Designing a minibinder for a Halobacterial output domain-containing protein

The target is a Halobacterial output domain-containing protein from Halomarina.

Target sequence: MTETRPSVAVVEAIAREAGVSPLDLPPLYDAIDPDSLDRLLPQDGTAEMTFRYYGYEVTLSDASDVRVTAVECASDTTGRQVAVVD

Starting binder: SMKYEEIKKLLEEHREILREMGEERLAEKLRKLIEELEKNPSKETAYDVKIFLALYFAPKKSKSKRMKRLHRRLKRIRDRLIEIIEEILNSN

Predicted starting complex, target first:
């Protein structure tokens, strides 16, 4: 069993959240250099990185701790408002 | 099998196009991937090809007609690779 790279974990997490194949996404390289991501995260999980990819904000400290949140524009269509009035 | 040989040929063309585009770092990664595929034609290496395509096939906007043509050829190769890889990974 090989250890999952942070870059792979990101693509898989976004694909899962969006309900698509990883290959349906723009390549991760468009958002962040996958090699830099894999190299820069400390293996002891002491630091986090945050970036945007495919309409999500991604935060991770290692391959097992990837959090994704959909980021939506304020000018959404009828029936959906990004500006909070609730 | 014939599917793995087709993948290898497509990756070699992919690599050549990357070199023509000046993407030497990506071309070198692909060279190593082709070597792994030759040593171990299996679902594991087919998955590694899938990962390469998901991480590194970055569309770049280009003003050159030559670069646009190369990018279009690369996309066609990628689409064919995806078809073959999914067949391998979804089979038993």
């Amino acid at each position: 069993m090989t250890e999952t790279r942070p870059s792979v974990a990101v693509v898989e997490a976004i694909a899962r959240e969006a309900g698509v194949s990883p290959l349906d996404l723009p390549p991760l390289y468009d958002a962040i250099d996958p090699d830099s991501l894999d190299r820069l995260l400390p293996q002891d999980g002491t630091a986090e990185m945050t970036f945007r990819y495919y309409g999500y904000e991604v935060t991770l400290s290692d391959a097992s701790d990837v959090r994704v949140t959909a980021v939506e524009c304020a000018s959404d269509t009828t029936g959906r408002q990004v500006a909070v009035v609730d | 099998s014939m599917k793995y040989e087709e993948i290898k040929k497509l990756l070699e063309e992919h690599r050549e196009i990357l070199r023509e585009m000046g993407e030497e770092r990506l071309a070198e990664k692909l060279r190593k991937l082709i070597e792994e595929l030759e040593k171990n034609p299996s679902k594991e290496t087919a998955y590694d090809v899938k990962i390469f395509l998901a991480l590194y096939f970055a569309p770049k906007k280009s003003k050159s007609k030559r670069m646009k043509r190369l990018h279009r050829r690369l996309k066609r190769i990628r689409d064919r690779l995806i078809e073959i890889i999914e067949e391998i990974l979804n089979s038993n």

All structures and binding effects here are predictions; none of these binders has been made or tested.

1. The first round makes R25→E/K50→Y/A54→N/L55→Q. Binder R25 forms salt bridges with target D33 and D35, K50 rests against target L23, and A54 against P22. L55 nestles among the target's S7, L28 and P34. The variant underperforms the starting design badly in silico and cannot be placed reliably. An acid facing two aspartates and a polar group in a largely hydrophobic site are both plausible causes.

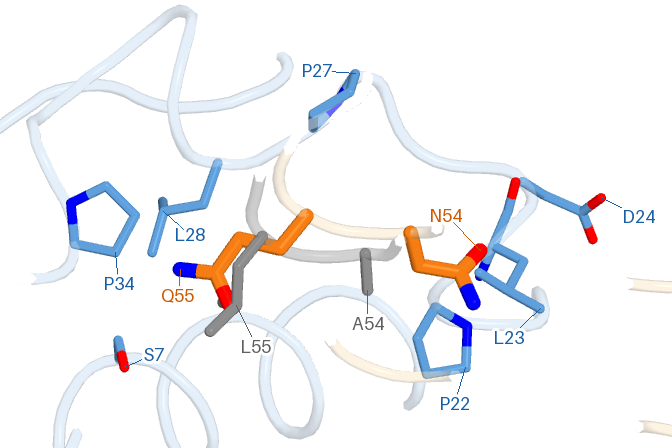
L55→Q and A54→N laid onto the earlier design's pose near target S7, P22, L28 and P34, with old side chains gray, new ones orange and target residues blue. Only one of the repeated predictions is pictured each time, with dashes for its possible hydrogen bonds; the description keeps to bonds found in a majority of the models.

2. Next comes A54→M/I82→V, where the alanine touches target P22 and hydrogen-bonds to L28 backbone to backbone, and the isoleucine leans on target L23. The pair comes out ahead in the prediction and becomes the current lead. M54 keeps both contacts and also reaches target V11, while V82 still meets L23. The added hydrophobic contact probably helps, although the two substitutions are not separated.

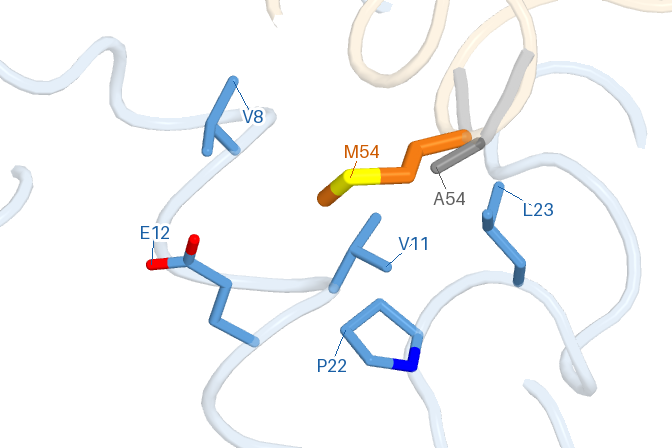
A54→M beside target V8, V11, E12, P22 and L23.

3. In L55→I/K60→Y, the leucine being replaced contacts target S7, V8, L28 and P34, and the lysine only grazes target D30. The change is computed to be strongly unfavorable, with no dependable binding mode. Isoleucine is as hydrophobic as leucine but branches nearer the backbone, so shape may matter here, though Y60 could also be responsible.

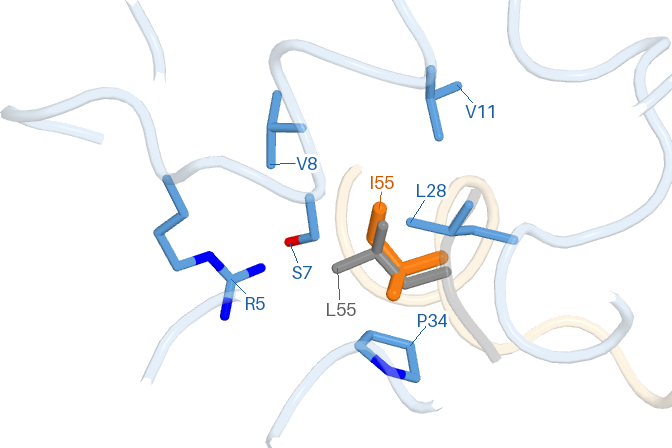
L55→I among target S7, V8, L28 and P34.

4. E86→K reverses a charge on the binder's fourth helix, where the glutamate brushes target S21 and L23. It outperforms the current lead in silico and is carried forward. K86 forms a salt bridge with target D24 and lies against L23, which binder L53 now contacts too. Lysine likely suits this spot because it offers carbons to the leucine and a positive tip to the aspartate.

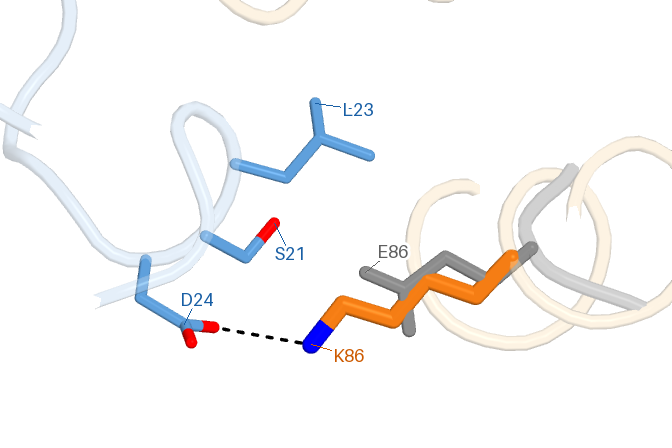
E86→K near target S21, L23 and D24.

5. L26→F/Y56→F introduces two phenylalanines. Binder L26 has no consistent partner, while Y56 hydrogen-bonds to target R5 and D35 and rests on P34 and D35. The prediction is essentially level, so the current lead stays. Both new rings meet target Y29, and F56 still covers P34 and D35. The extra aromatic contact may offset the lost hydrogen bonds.

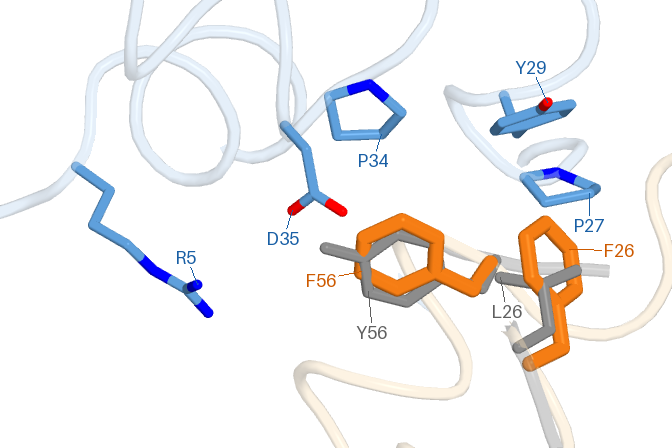
Y56→F and L26→F with target R5, Y29, P34 and D35.

6. This round combines E23→Q/R25→K/L55→I/R78→V. Binder E23 skims target Y29, R25 pairs with target D33 and D35, L55 fills its site by target L28, and R78 now lies across target P27. The variant comes out far behind in the prediction, and its placement is too uncertain to interpret. Isoleucine at 55 recurs as a suspect, but three other substitutions accompany it.

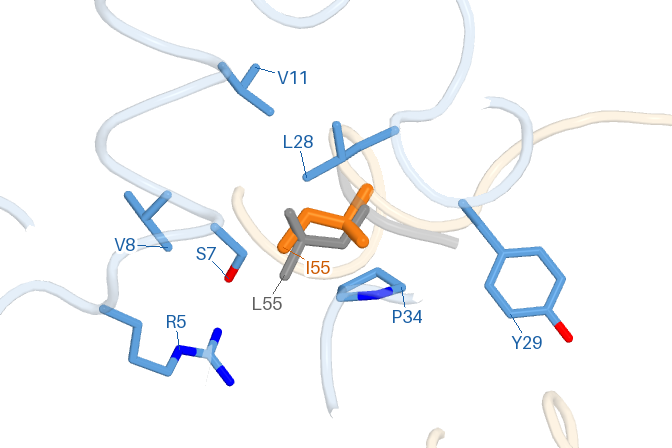
L55→I near target S7, V8, L28, Y29 and P34.

7. K50→H/F57→L alters the binder residues resting on target L23 and P27, respectively. Together they are computed to be highly unfavorable. H50 and L57 keep the same partners, so the contacts do not explain the drop. Aromatic rings often stack well on proline, and leucine may be a poor stand-in.

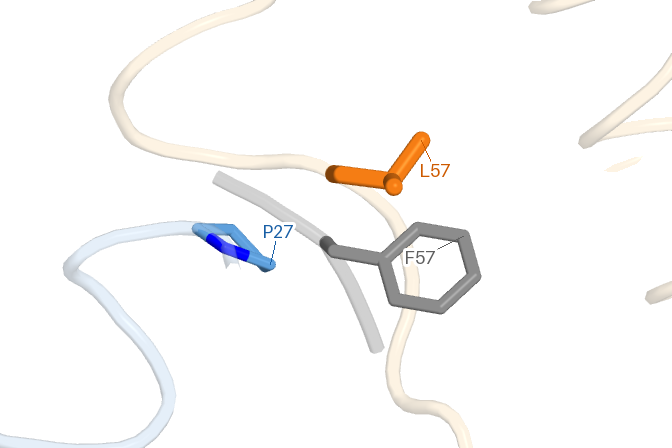
F57→L beside target P27.

8. Now the substitutions are E23→H/R25→A/L26→W/M54→Y. Binder E23 grazes target Y29, R25 holds the two aspartates, L26 has no regular contact, and M54 covers target V11 and P22. This design underperforms by a wide margin in silico. Y54 spreads over target V8, V11, E12, P22 and L23, but the backbone bond to L28 disappears. So do the salt bridges from binder positions 25 and 86 and the bond from Y56 to target R5. The larger ring may shift the binder, and alanine at 25 cannot pair with an acid.

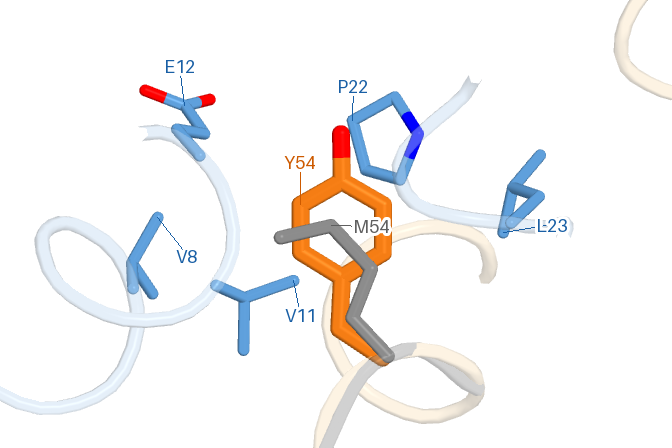
M54→Y against target V8, V11, E12, P22 and L23.

9. Y47→E/K60→R/K61→P/H71→R works around the edge of the interface. Binder Y47 makes only glancing contact with target E12, and the other three have no stable partners. The set comes out ahead in the prediction, and all four substitutions enter the current lead. R60 and R71 just reach target D30, while E47 and P61 make no lasting contact. Arginines near an acid, or a loop stiffened by proline, could help, but such faint contacts do not settle the cause.

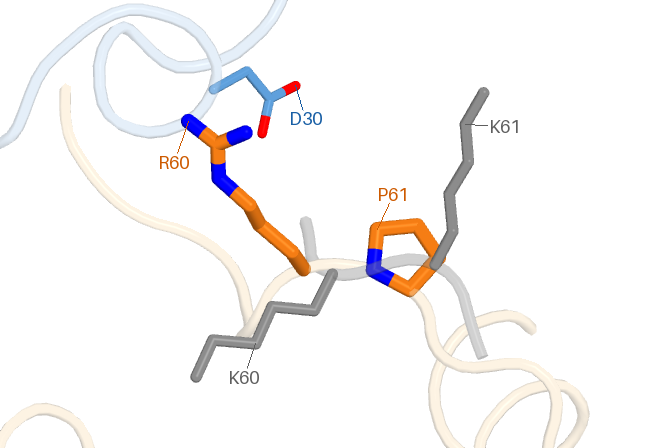
K60→R and K61→P near target D30.

10. I85→W enlarges a binder residue that lightly touches target L23. The single substitution is computed to be very unfavorable. W85 finds no consistent partner, and binder R78 and K86 lose their packing against target P27 and L23. The bulky ring probably disturbs how the fourth helix sits.

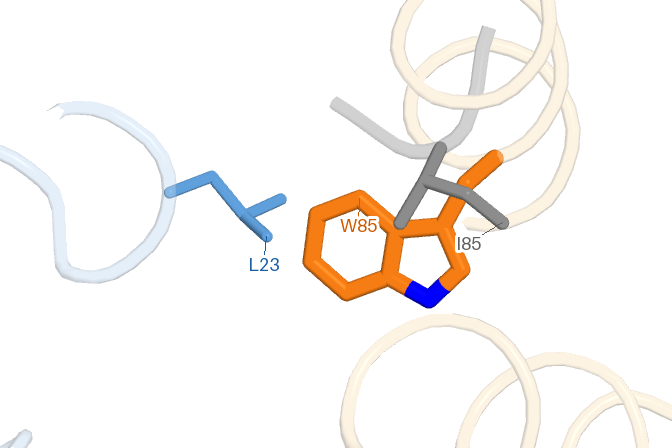
I85→W near target L23.

11. R25→H/M54→H replaces the arginine bridging target D33 and D35 and the methionine covering V11 and P22. In silico, the variant heavily underperforms the current lead. H25 merely brushes target Y29. H54 touches V11, P22 and L23 but lacks the backbone bond to L28, and binder K50 and K86 slip off L23. As in round 8, lost salt bridges and a ring at 54 come together, so either may be to blame.

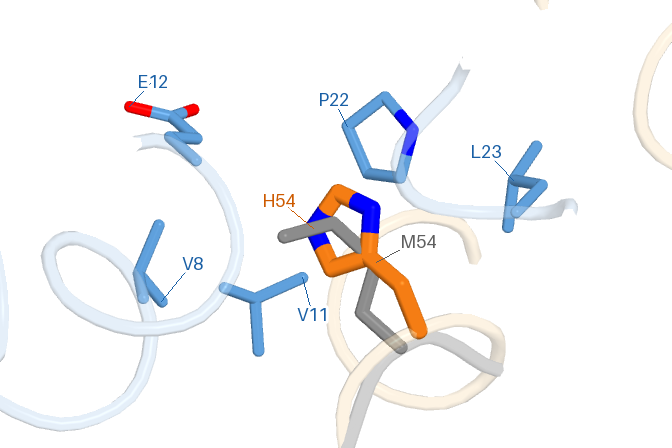
M54→H with target V8, V11, E12, P22 and L23.

12. L55→V shortens the binder side chain seated among target S7, V8, L28 and P34. It comes out well behind in the prediction. V55 makes backbone bonds to target L28 and Y29, yet of the four packing partners only P34 remains, and binder Y56 loses its bond to target R5. This isolated change suggests that the site needs leucine's reach and shape, consistent with the glutamine and isoleucine variants.

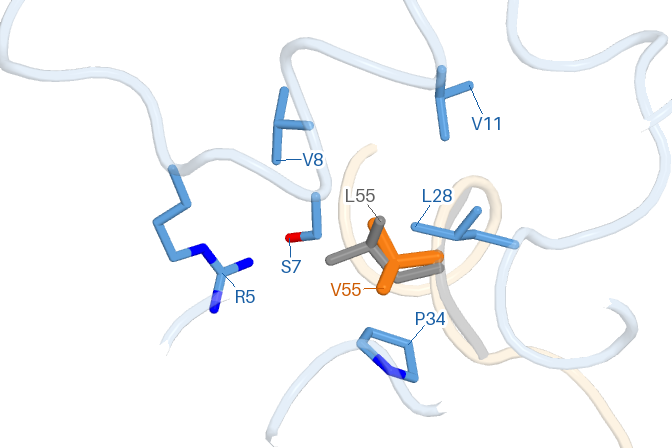
L55→V among target S7, V8, L28 and P34.

13. R78→K keeps the charge of the binder residue lying across target P27. The lysine underperforms in silico, though less severely than the valine of round 12. It leaves P27 and only skims target L23 and L25. Arginine's length and flat end group probably cover the proline better.

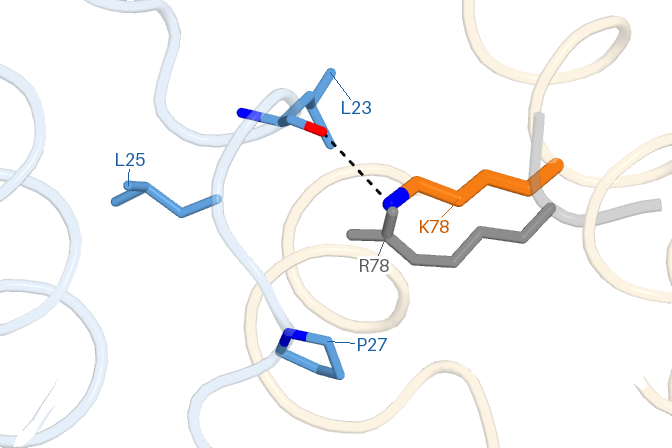
R78→K near target L23, L25 and P27.

14. K50→L/L53→Y/Y56→K/F57→Y changes two binder residues touching target L23, the tyrosine bonded to target R5 and D35, and the phenylalanine on P27. The combination is computed to be markedly unfavorable. K56 gains a salt bridge to D35, but the other three only graze their partners. Binder R25 loses both salt bridges, and M54 its backbone bond. One new ion pair apparently cannot repay so much loosening.

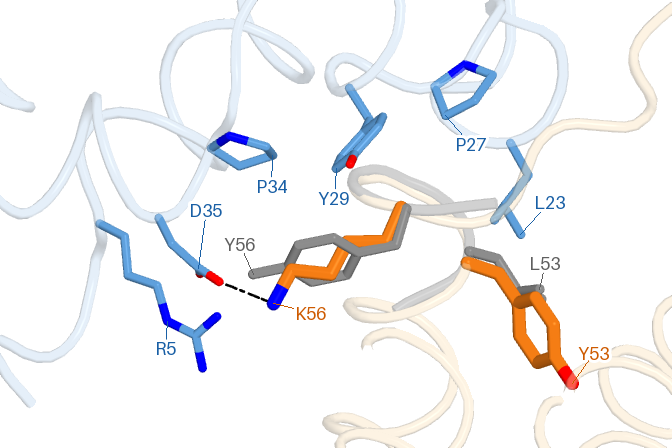
Y56→K and L53→Y with target R5, L23, P27, P34 and D35.

15. With K50→Q/L55→R/Y56→E/R60→K, the outgoing residues contact target L23, the site around L28, the R5 and D35 pair, and, faintly, D30. The result falls far behind in the prediction. R55 forms salt bridges with target D35 and D38, but gives up packing against V8 and L28 and approaches the positive R5. E56 sits near the negative D35, and binder R25 loses its bridges. Repulsion and lost hydrophobic contact likely outweigh the new pairs.

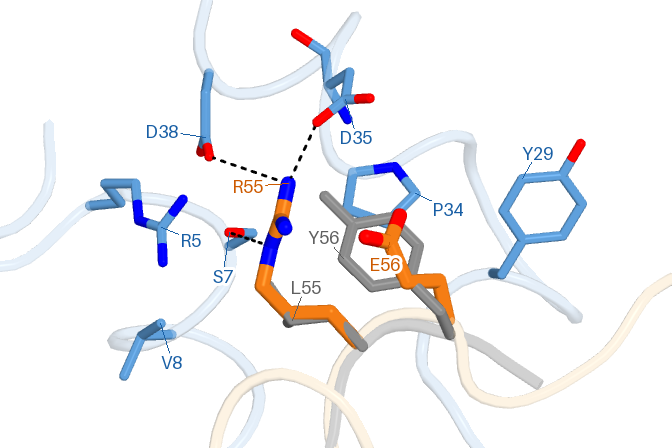
L55→R and Y56→E near target R5, S7, D35 and D38.

16. M54→A/Y56→F/V82→I/K86→E restores three starting residues and removes the hydroxyl bonded to target R5 and D35. Beforehand, M54 covers target V11 and P22, V82 and K86 touch L23, and K86 pairs with D24. The variant underperforms substantially in silico. A54 retains only its backbone bond, E86 loses the salt bridge, and F56 makes neither hydrogen bond. The drop fits the reversal of rounds 2 and 4, though F56 may contribute.

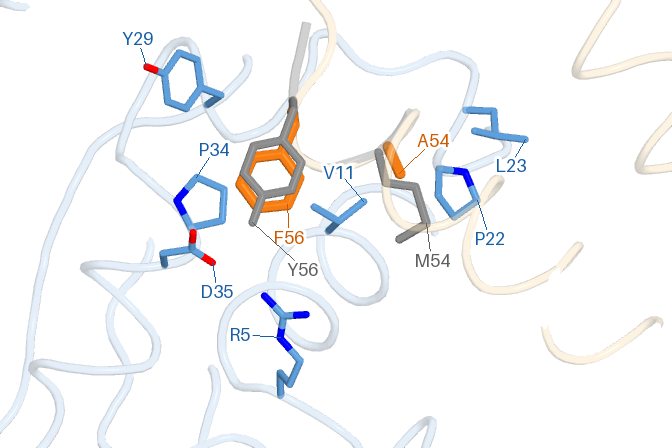
M54→A and Y56→F with target R5, V11, P22, P34 and D35.

17. K50→R/L55→I/Y56→H/R71→L replaces binder residues that rest on target L23, fill the site by L28, bond to R5 and D35, and brush D30. It is computed to be deeply unfavorable, and no trustworthy complex emerges. Every variant carrying I55 has fared this way, although it never appears alone.

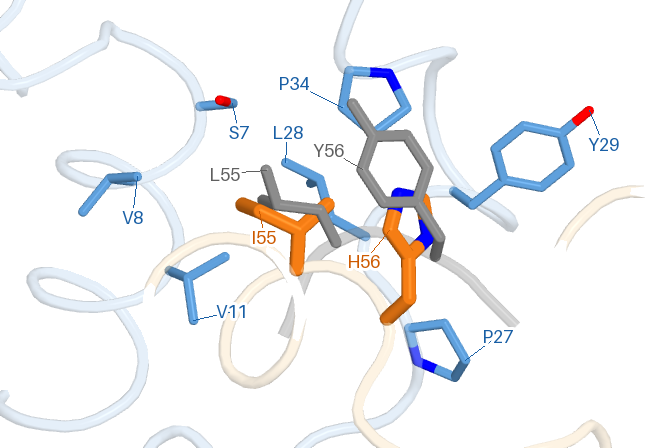
L55→I and Y56→H near target S7, V8, L28, Y29 and P34.

18. A58→F puts a ring on a binder loop position that just skims target Y29. It comes out behind in the prediction. Both F58 and binder Y56 now pack against Y29, so the contacts offer no clear reason, though strain in the loop is possible.

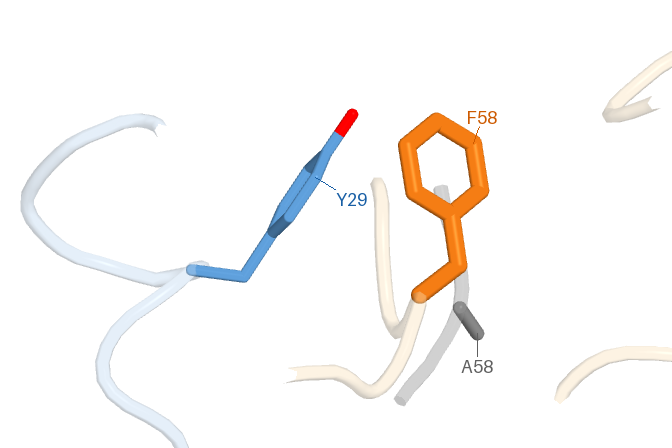
A58→F beside target Y29.

The best design overall is the lead from round 9, carrying Y47→E/A54→M/K60→R/K61→P/H71→R/I82→V/E86→K. It far outperforms the starting binder in silico, and its interface is modelled with confidence.

Final binder: SMKYEEIKKLLEEHREILREMGEERLAEKLRKLIEELEKNPSKETAEDVKIFLMLYFAPRPSKSKRMKRLRRRLKRIRDRLVEIIKEILNSN

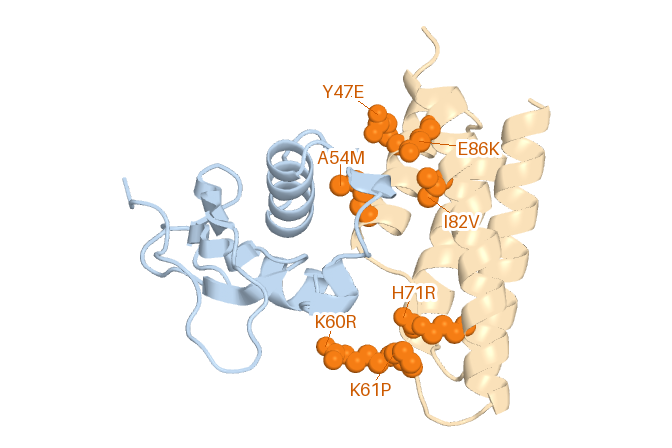
The final complex, with the target pale blue, the binder pale orange and side chains that differ from the start as orange spheres.

The predictions favor a closely fitted hydrophobic center. Binder L55 fills the site formed by target S7, V8, L28 and P34, with I51 also on V8 and a flexible M54 covering V11 and P22. The backbones of binder 54 and 55 bond to target L28 and Y29. An aromatic residue suits position 56, over target P34 and D35. Binder F57 and R78 cover target P27, while K50, L53, V82 and K86 surround target L23.

Around that center, the predictions favor positive side chains facing the target's acids: binder R25 at D33 and D35, K29 at D35, and K86 at D24. They disfavor shortening L55, bulky rings at binder 58 or 85, and lysine at 78. Isoleucine or polar residues at 55, rings at 54, charges at 56 and loss of R25 also look best avoided, though that evidence comes only from combined substitutions.